# Designing a minibinder against a Bauldia acetyltransferase

The target was a GNAT family acetyltransferase from Bauldia.

Target sequence: MATDYHWRPAGADDLAAMIRIADIVHPDYPEDPAIFGERLALHPQGVQVAANGAPGGYVLSHPWMLGQPPSLNRLLGAIPADADTYYLHDISLLPDLRGRGLARAAIEALVDRAGQAGLRSVSLVSVIGEAYWQAFGFHDSSARIAPGKLASYGADARYMVLDIDGD

Starting binder: QAGSDDDREAEEYLALLEALIEAYRERARRHGGGDREEIEKQLERFFEAMQRLAERNFPDDEHREEFRERFNRIRRRYREERQ

Here is the predicted structure of the unmutated complex.
């Protein structure tokens, strides 16, 4: 049933499912459940699940400072009042949900939310190379990142930025 | 009244804390307990972060104290249940 999953805001009752999906999708990059809880508390509109009843995927995203990506598995503490980019921290789909346009739908909605918030870019750290994100219009901006800032993401990490045209 | 948005936000934070505790328990069951000490450290950091968020959002001492009491009751229950 290709039309059964759709994105909706996550609630507290979705925490366990998001954490379980993360453990399946990226078991070598475990994130503490507190990361998910904090994101829901700090910026609930940036936490989404792909669900048909039960969740099969999720997005964690929030405003942040361009050029200063957070470290993996660290609490943010607060959203900066002067945030100037919309940061996509994590988008994960169970394998059987891939190839259905769900990721594209989430990214498009996230770009719209960022633009409506007056932010001029979406940013992320890719651990899967640059080609996937370039297809969405992201550019490799790793030269803007201080050496060592991406160390927690691994040697192949790339800082990717999508500029939002306010015109 | 100005307090009603604060009360709803406080209820949301408390529900989130309880859901997070359950999420830790469920994850521990899947992984055979895991690193219990590290989980407890991260949960305590989360408690502190949530308390600071809630206290910044409440404009008066009465609401802050009520939230603190309820929040600490949940934390105490969790600590007791770890045994």
């Amino acid at each position: 049933m290709a039309t059964d999953y759709h994105w909706r805001p996550a609630g507290a009752d979705d925490l366990a499912a998001m954490i379980r999906i993360a453990d399946i999708v990226h078991p070598d990059y475990p994130e503490d459940p507190a990361i998910f809880g904090e994101r829901l508390a700090l910026h609930p509109q940036g936490v989404q699940v792909a669900a048909n009843g039960a969740p099969g995927g999720y997005v964690l995203s929030h405003p942040w400072m361009l050029g200063q990506p957070p470290s993996l598995n660290r609490l943010l503490g607060a959203i900066p009042a002067d945030a100037d980019t919309y940061y996509l921290h994590d988008i994960s789909l169970l394998p059987d949900l891939r190839g259905r346009g769900l990721a594209r739908a989430a990214i498009e909605a996230l770009v719209d939310r960022a633009g409506q918030a007056g932010l001029r870019s979406v940013s992320l750290v890719s651990v899967i190379g640059e080609a996937y994100w370039q297809a969405f219009g992201f550019h490799d901006s790793s030269a803007r990142i201080a050496p060592g800032k991406l160390a927690s993401y691994g040697a192949d990490a790339r800082y990717m930025v999508l500029d939002i045209d306010g015109d | 009244q100005a307090g009603s948005d604060d009360d709803r936000e406080a209820e949301e934070y408390l529900a989130l804390l309880e859901a997070l505790i359950e999420a830790y328990r469920e994850r521990a069951r899947r992984h055979g307990g895991g690193d219990r000490e590290e989980i407890e450290k991260q949960l305590e950091r989360f408690f502190e972060a949530m308390q600071r968020l809630a206290e910044r959002n409440f404009p008066d001492d009465e609401h802050r104290e009520e939230f603190r009491e309820r929040f600490n009751r949940i934390r105490r229950r969790y600590r007791e249940e770890r045994q």

All structures and binding changes described here were computed, and none was confirmed by measurement.

## The contact faces of helices 1 and 2

The first step changed the binder's Arg27 to Met and His31 to Lys. Arg27 had lain against target Ile19 and Pro33 and formed a salt bridge with Asp23, to which His31 hydrogen-bonded. Relative to the starting design, predicted binding deteriorated sharply. Met27 kept only Pro33, but Lys31 supplied a replacement salt bridge, so the contacts did not fully explain the drop.

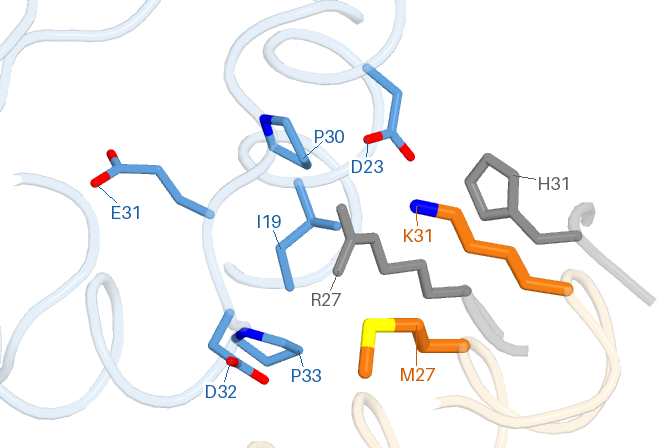
Arg27 to Met and His31 to Lys near target Asp23 and Pro33, with old side chains gray, new ones orange and target residues blue. Here and below, any dashes link polar atoms that lie close in one sampled model; a bond that most other predictions lack is treated as absent in the text.

Next came Leu16 to Ile, Leu20 to Ile and Ala49 to Phe. Leu16 had touched target Ala12, Leu15, Gly37, Leu40 and Ala41, and Leu20 had touched Leu15, Pro33 and Ala34; Ala49 had no stable contact. The computed verdict was a large improvement, making this the best design so far. Ile16 kept its partners, Ile20 traded Ala34 for Gly37, and Phe49 reached target Glu38, Ala41, Leu42 and Gly77. Surface newly buried by the ring was a plausible cause, though no change was tested alone.

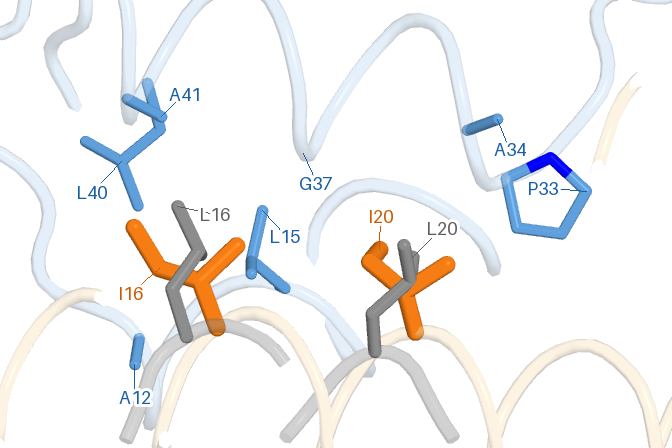
Leu16 to Ile and Leu20 to Ile beside target Leu15, Pro33, Gly37 and Leu40.

## Around the target's Asp32 and Pro33

Step three changed Ala2 to Pro, away from the interface, and Gln42 to Glu. Gln42 had hydrogen-bonded to target Asp32 and Asn73 and rested on Leu75. The modelled complex stayed about as strong, and neither change was kept. Glu42 brought a like charge near Asp32, but binder Arg27 switched its salt bridge from Asp23 to Asp32, perhaps compensating.

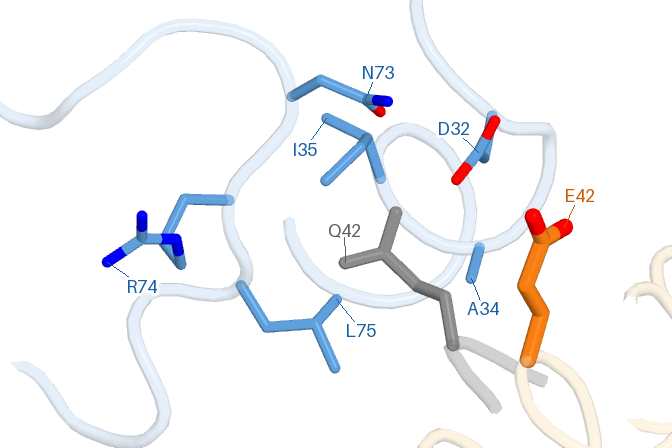
Gln42 to Glu near target Asp32, Asn73 and Leu75.

Ile16 to Met, Ala23 to Phe and Gln42 to Ser followed. Ile16 had occupied the target's Leu15 and Leu40 patch, Ala23 had touched Pro33, and Gln42 had linked Asp32 and Asn73. Together they were predicted to impair binding severely, and were dropped. The binder could not be placed reliably. A ring may have been too bulky at position 23, but that was inference.

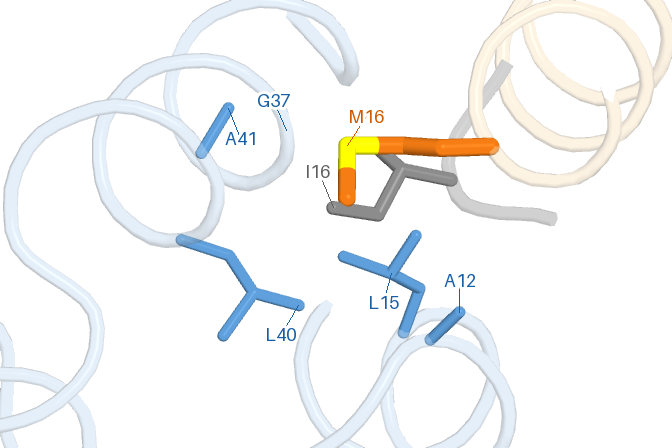
Ile16 to Met among target Leu15, Gly37, Leu40 and Ala41.

Step five paired Leu14 to Ile, at a position without stable contact, with Gln42 to Glu, again replacing the partner of target Asp32 and Asn73. Against the best design so far, predicted binding persisted unchanged, and the pair was set aside. Glu42 sat against Asp32 despite their shared charge, suggesting a forgiving, perhaps solvent-exposed site.

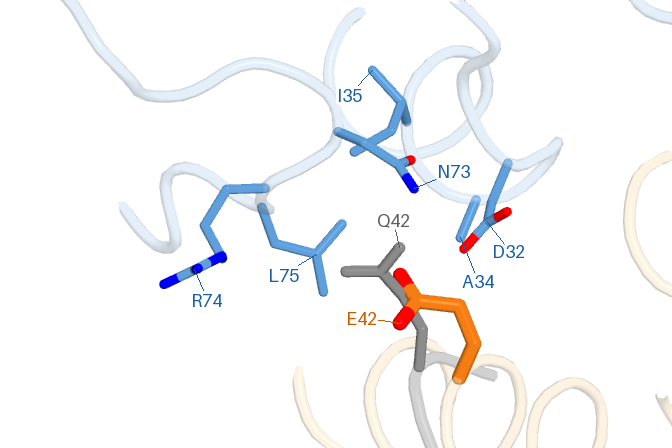
Gln42 to Glu beside target Asp32 and Asn73.

Then came Ile20 to Thr, Gln42 to Lys and Met50 to Leu. Ile20 had covered target Leu15, Pro33 and Gly37, Gln42 had bonded to Asp32 and Asn73, and Met50 had touched Ala41. The computed verdict was steady, and nothing was carried forward. Lys42 made a salt bridge with Asp32, while Thr20 kept only Pro33 and Leu50 grazed Ala41. The charge pair may have offset the thinner packing.

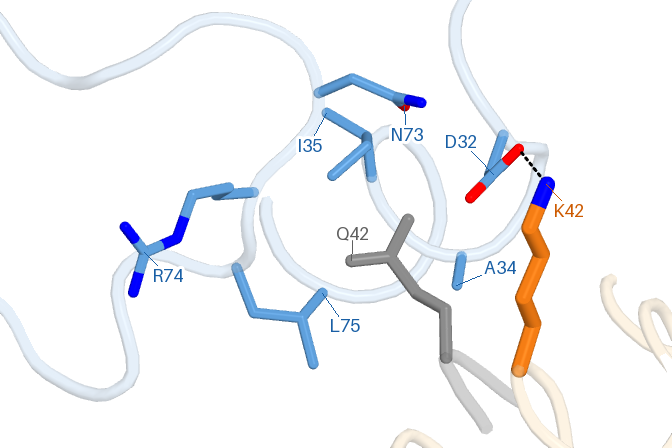
Gln42 to Lys near target Asp32 and Asn73.

Step seven changed Ala23 to Leu, Arg27 to Asn and Leu53 to Glu. Ala23 and Arg27 had both touched target Pro33, Arg27 also bonding to Asp23 and the Glu31 backbone, while Leu53 had rested on Ala41. The modelled complex weakened greatly, and the variant was discarded. No trustworthy pose emerged; crowding at position 23 and a charge against nonpolar Ala41 were both candidate causes.

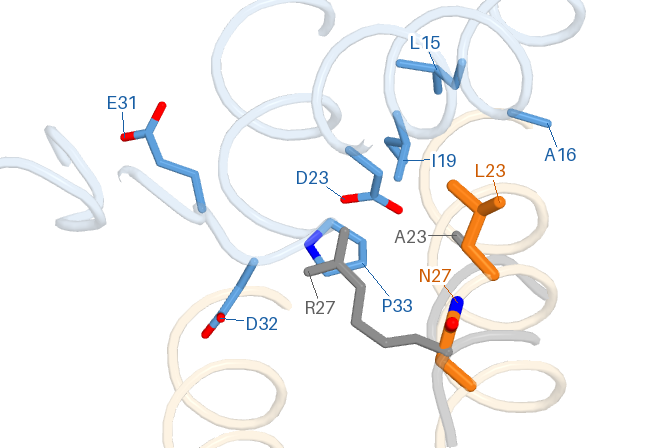
Arg27 to Asn and Ala23 to Leu, overlaid on the earlier design's pose, near target Ile19, Asp23 and Pro33.

## Helix 2 and the margins of the interface

Step eight combined Phe46 to Met with Arg56 to Lys. Phe46 had lain across target Ala34, Gly37 and Glu38, whereas Arg56 had no stable partner. The pair was predicted to impair binding heavily and was not kept. Met46 reached only Ala34, and binder Ile16 and Ile20 both lost Leu15. Glycine leaves a helix surface exposed, and a flat ring probably covered it better than a flexible chain could.

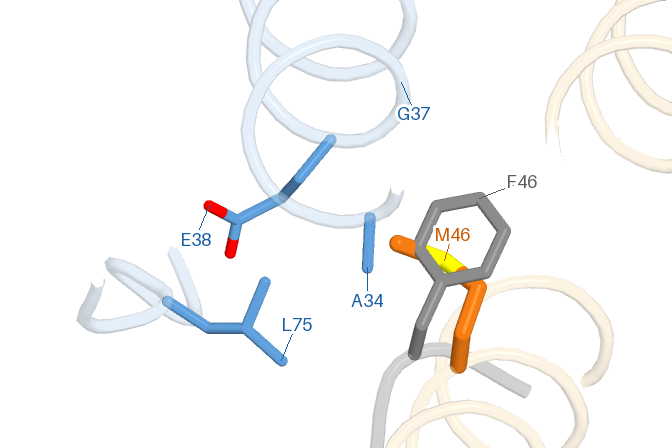
Phe46 to Met over target Ala34, Gly37 and Glu38.

Next were Gln42 to Asn and Leu53 to Met, replacing the partners of target Asp32 and Asn73, and of Ala41, respectively. Predicted binding held level, so the best design so far stood. The shorter amide still hydrogen-bonded to Asp32 and the Asn73 backbone, and Met53 brushed Ala41 and Leu42. Both changes largely preserved the local chemistry.

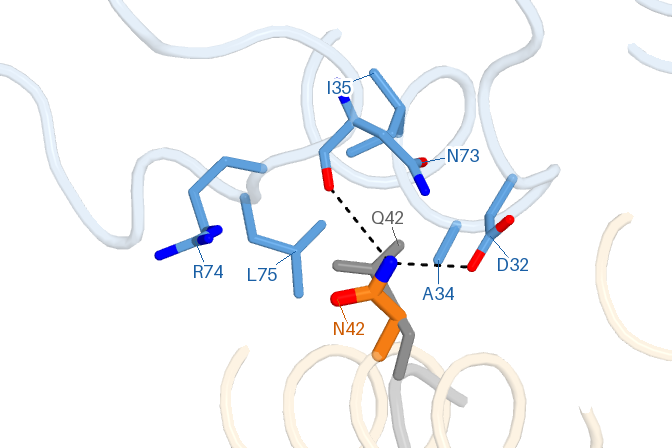
Gln42 to Asn near target Asp32 and Asn73.

Step ten changed Glu9 to Gln and, in helix 3, Arg76 to Asn. Neither residue had touched the target consistently. The computed verdict was an improvement, and this became the best design so far. The new residues made no stable contact either, but binder Arg56 gained a hydrogen bond to the target's Gly77 backbone, while Gln42 lost one to Asn73. Any effect was presumably indirect.

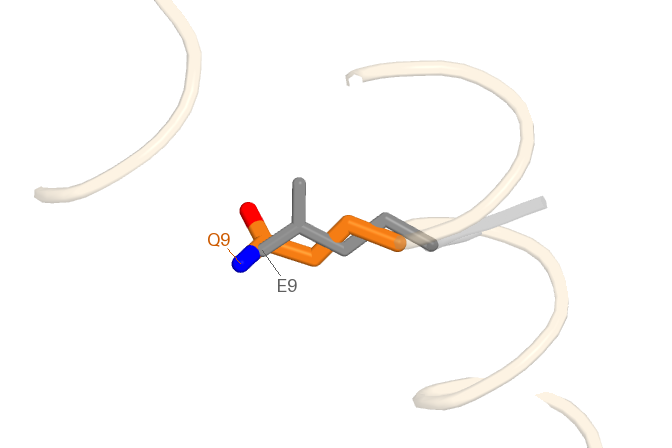
Glu9 to Gln, with no target residue close enough to draw.

Tyr13 to Leu, Phe49 to Arg and Arg56 to Val came next. Tyr13 had touched target Ala41, Phe49 had spanned Glu38, Ala41, Leu42 and Gly77, and Arg56 had bonded to Gly77. With these changes the modelled complex weakened, and they were dropped. Leu13 kept Ala41, but Arg49 touched only Leu75 and Gly77, and Val56 lost contact. Both the vacated nonpolar patch and the missing hydrogen bond could have contributed.

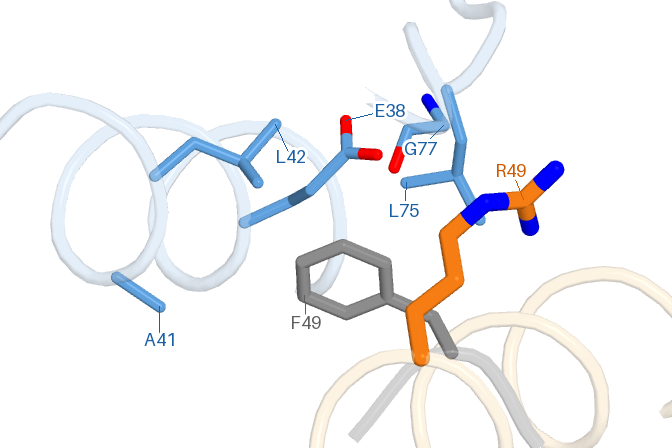
Phe49 to Arg near target Glu38, Leu42, Leu75 and Gly77.

## The patches at the target's Leu15 and Leu42

Step twelve changed Ile16 to Val and Arg27 to Gln. Ile16 had touched target Leu15, Gly37, Leu40 and Ala41, and Arg27 had engaged Asp23, Glu31 and Pro33. The pair made no appreciable difference to predicted binding and was not adopted. Val16 gave up only Ala41, while Gln27 merely skimmed Pro33. Apparently a smaller branched residue sufficed, and the salt bridge was dispensable here.

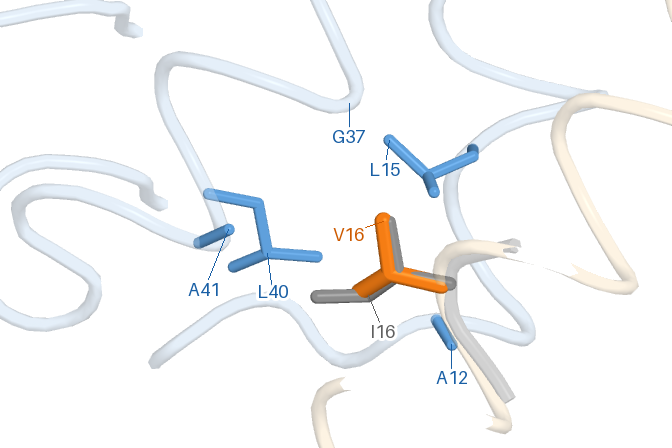
Ile16 to Val among target Leu15, Gly37, Leu40 and Ala41.

Then came Arg45 to Phe and Phe49 to Leu. Arg45 had only grazed target Leu75, while Phe49 had covered Glu38, Ala41, Leu42 and Gly77. Relative to the best design so far, predicted binding deteriorated, and neither was retained. Phe45 settled on Leu75 and Gly77, but Leu49 held only Glu38 and Leu42, and binder Arg56 lost its hydrogen bond. A ring one turn away seemed a poor substitute.

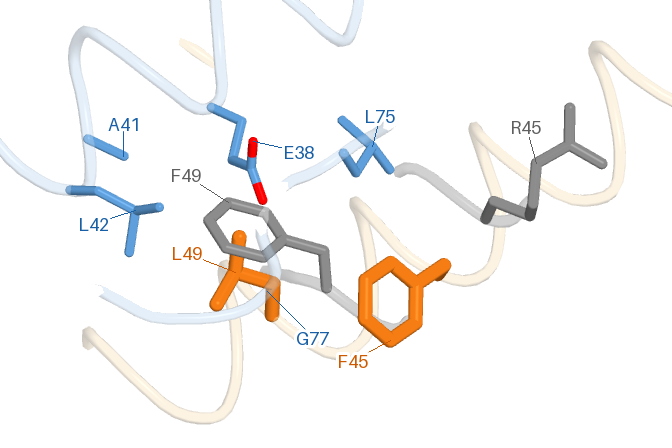
Phe49 to Leu and Arg45 to Phe near target Leu42, Leu75 and Gly77.

Step fourteen changed Ile16 to Lys, on the target's Leu15 and Leu40 patch, and Ala23 to Val, against its Pro33. The computed verdict was much worse, and the variant was rejected. No dependable placement was found. Burying lysine's charge among nonpolar residues would be costly, though this step could not separate the two changes.

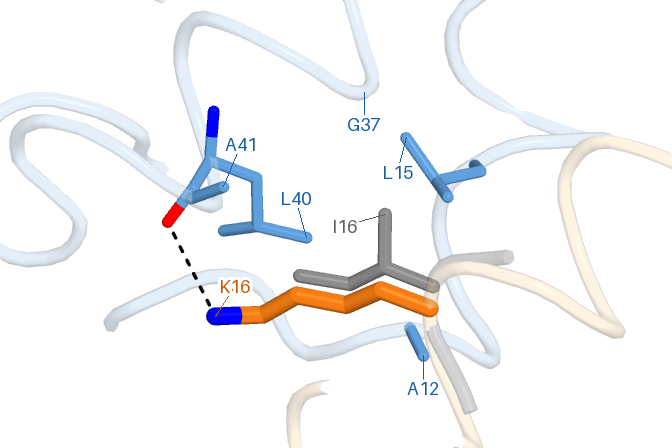
Ile16 to Lys among target Leu15, Leu40 and Ala41.

Ile20 to Met and Arg56 to Met followed. Ile20 had touched target Leu15, Pro33 and Gly37, and Arg56 the Gly77 backbone. The modelled complex weakened, so both were left behind. Met20 kept the same partners, but binder Ile16 slipped off Leu15, and Met56, whose side chain cannot donate a hydrogen bond, lost contact. Either loss might have mattered.

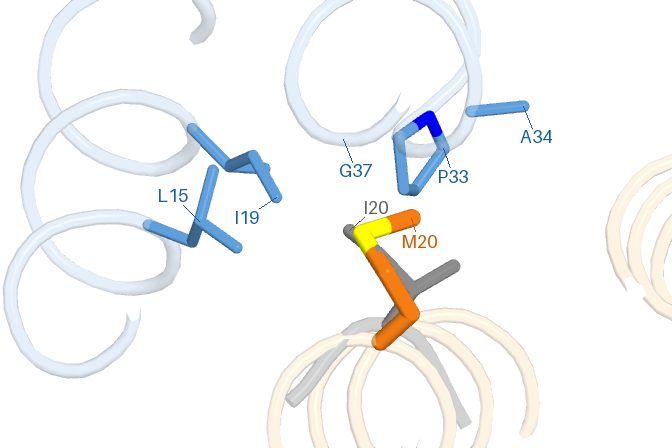
Ile20 to Met beside target Leu15, Pro33 and Gly37.

Step sixteen changed Gln42 to Leu, which by now had bonded only to target Asp32, and Phe49 to Met, on the Ala41 and Leu42 patch. These were predicted to impair binding and were not kept. Leu42 of the binder touched Asp32, Ala34 and Leu75 without hydrogen bonding, Met49 missed Ala41, and binder Arg56 again let go of Gly77. As with Arg and Leu, the replacement at position 49 covered less of the patch than the ring had.

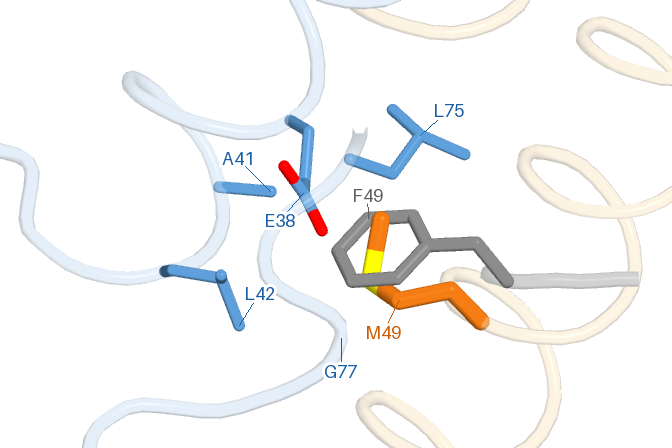
Phe49 to Met near target Glu38, Ala41, Leu42 and Gly77.

Step seventeen combined Ala23 to Val, Gln42 to Glu and Asp61 to Glu. Ala23 had touched target Pro33, Gln42 had bonded to Asp32, and Asp61 had no stable contact. Predicted binding stayed much the same, and the best design so far stood. Val23 reached target Ala16 and Ile19 as well as Pro33, Glu42 again sat by Asp32, and Glu61 stayed clear. Valine's acceptance here pointed to Lys16 as the likely problem in step fourteen.

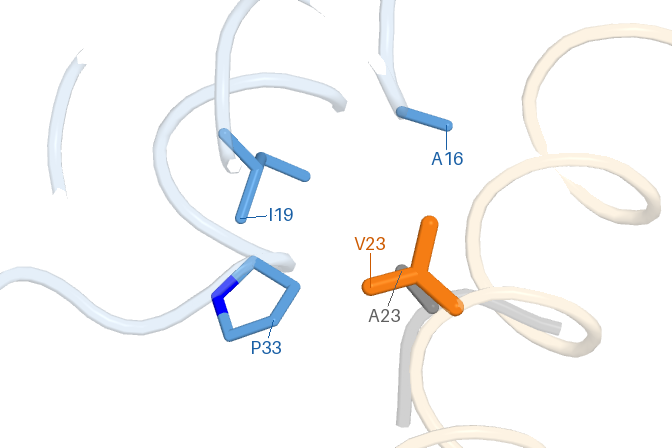
Ala23 to Val beside target Ala16, Ile19 and Pro33.

## The whole interface

The best design overall came from step ten and carried Glu9 to Gln, Leu16 to Ile, Leu20 to Ile, Ala49 to Phe and Arg76 to Asn. It was predicted to bind far better than the start, with a confidently modelled interface.

Final binder: QAGSDDDRQAEEYLAILEAIIEAYRERARRHGGGDREEIEKQLERFFEFMQRLAERNFPDDEHREEFRERFNRIRNRYREERQ

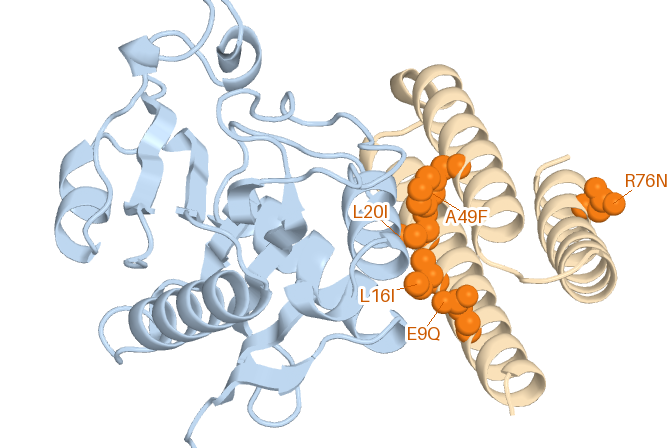
The final complex, with the target pale blue, the binder pale orange and side chains that differ from the start as orange spheres.

The predictions favored nonpolar coverage of the target's helical surface from Pro33 to Leu42, together with Leu15. That meant branched aliphatic residues at binder positions 16 and 20, and aromatic rings at 46, over target Gly37, and at 49, over Ala41 and Leu42. Binder Tyr24 hydrogen-bonded to the target's Ala34 backbone, while Tyr13, Met50 and Leu53 surrounded its Ala41.

At the edges, the predictions favored Ala or Val at binder position 23 and an Arg56 able to reach the target's Gly77 backbone. Position 42 accepted polar residues of either charge, and Gln could stand in for Arg27. They disfavored designs that lost either phenylalanine, put a charge at 16 or 53, or placed Leu or Phe at 23, although each of these was tested only alongside other changes.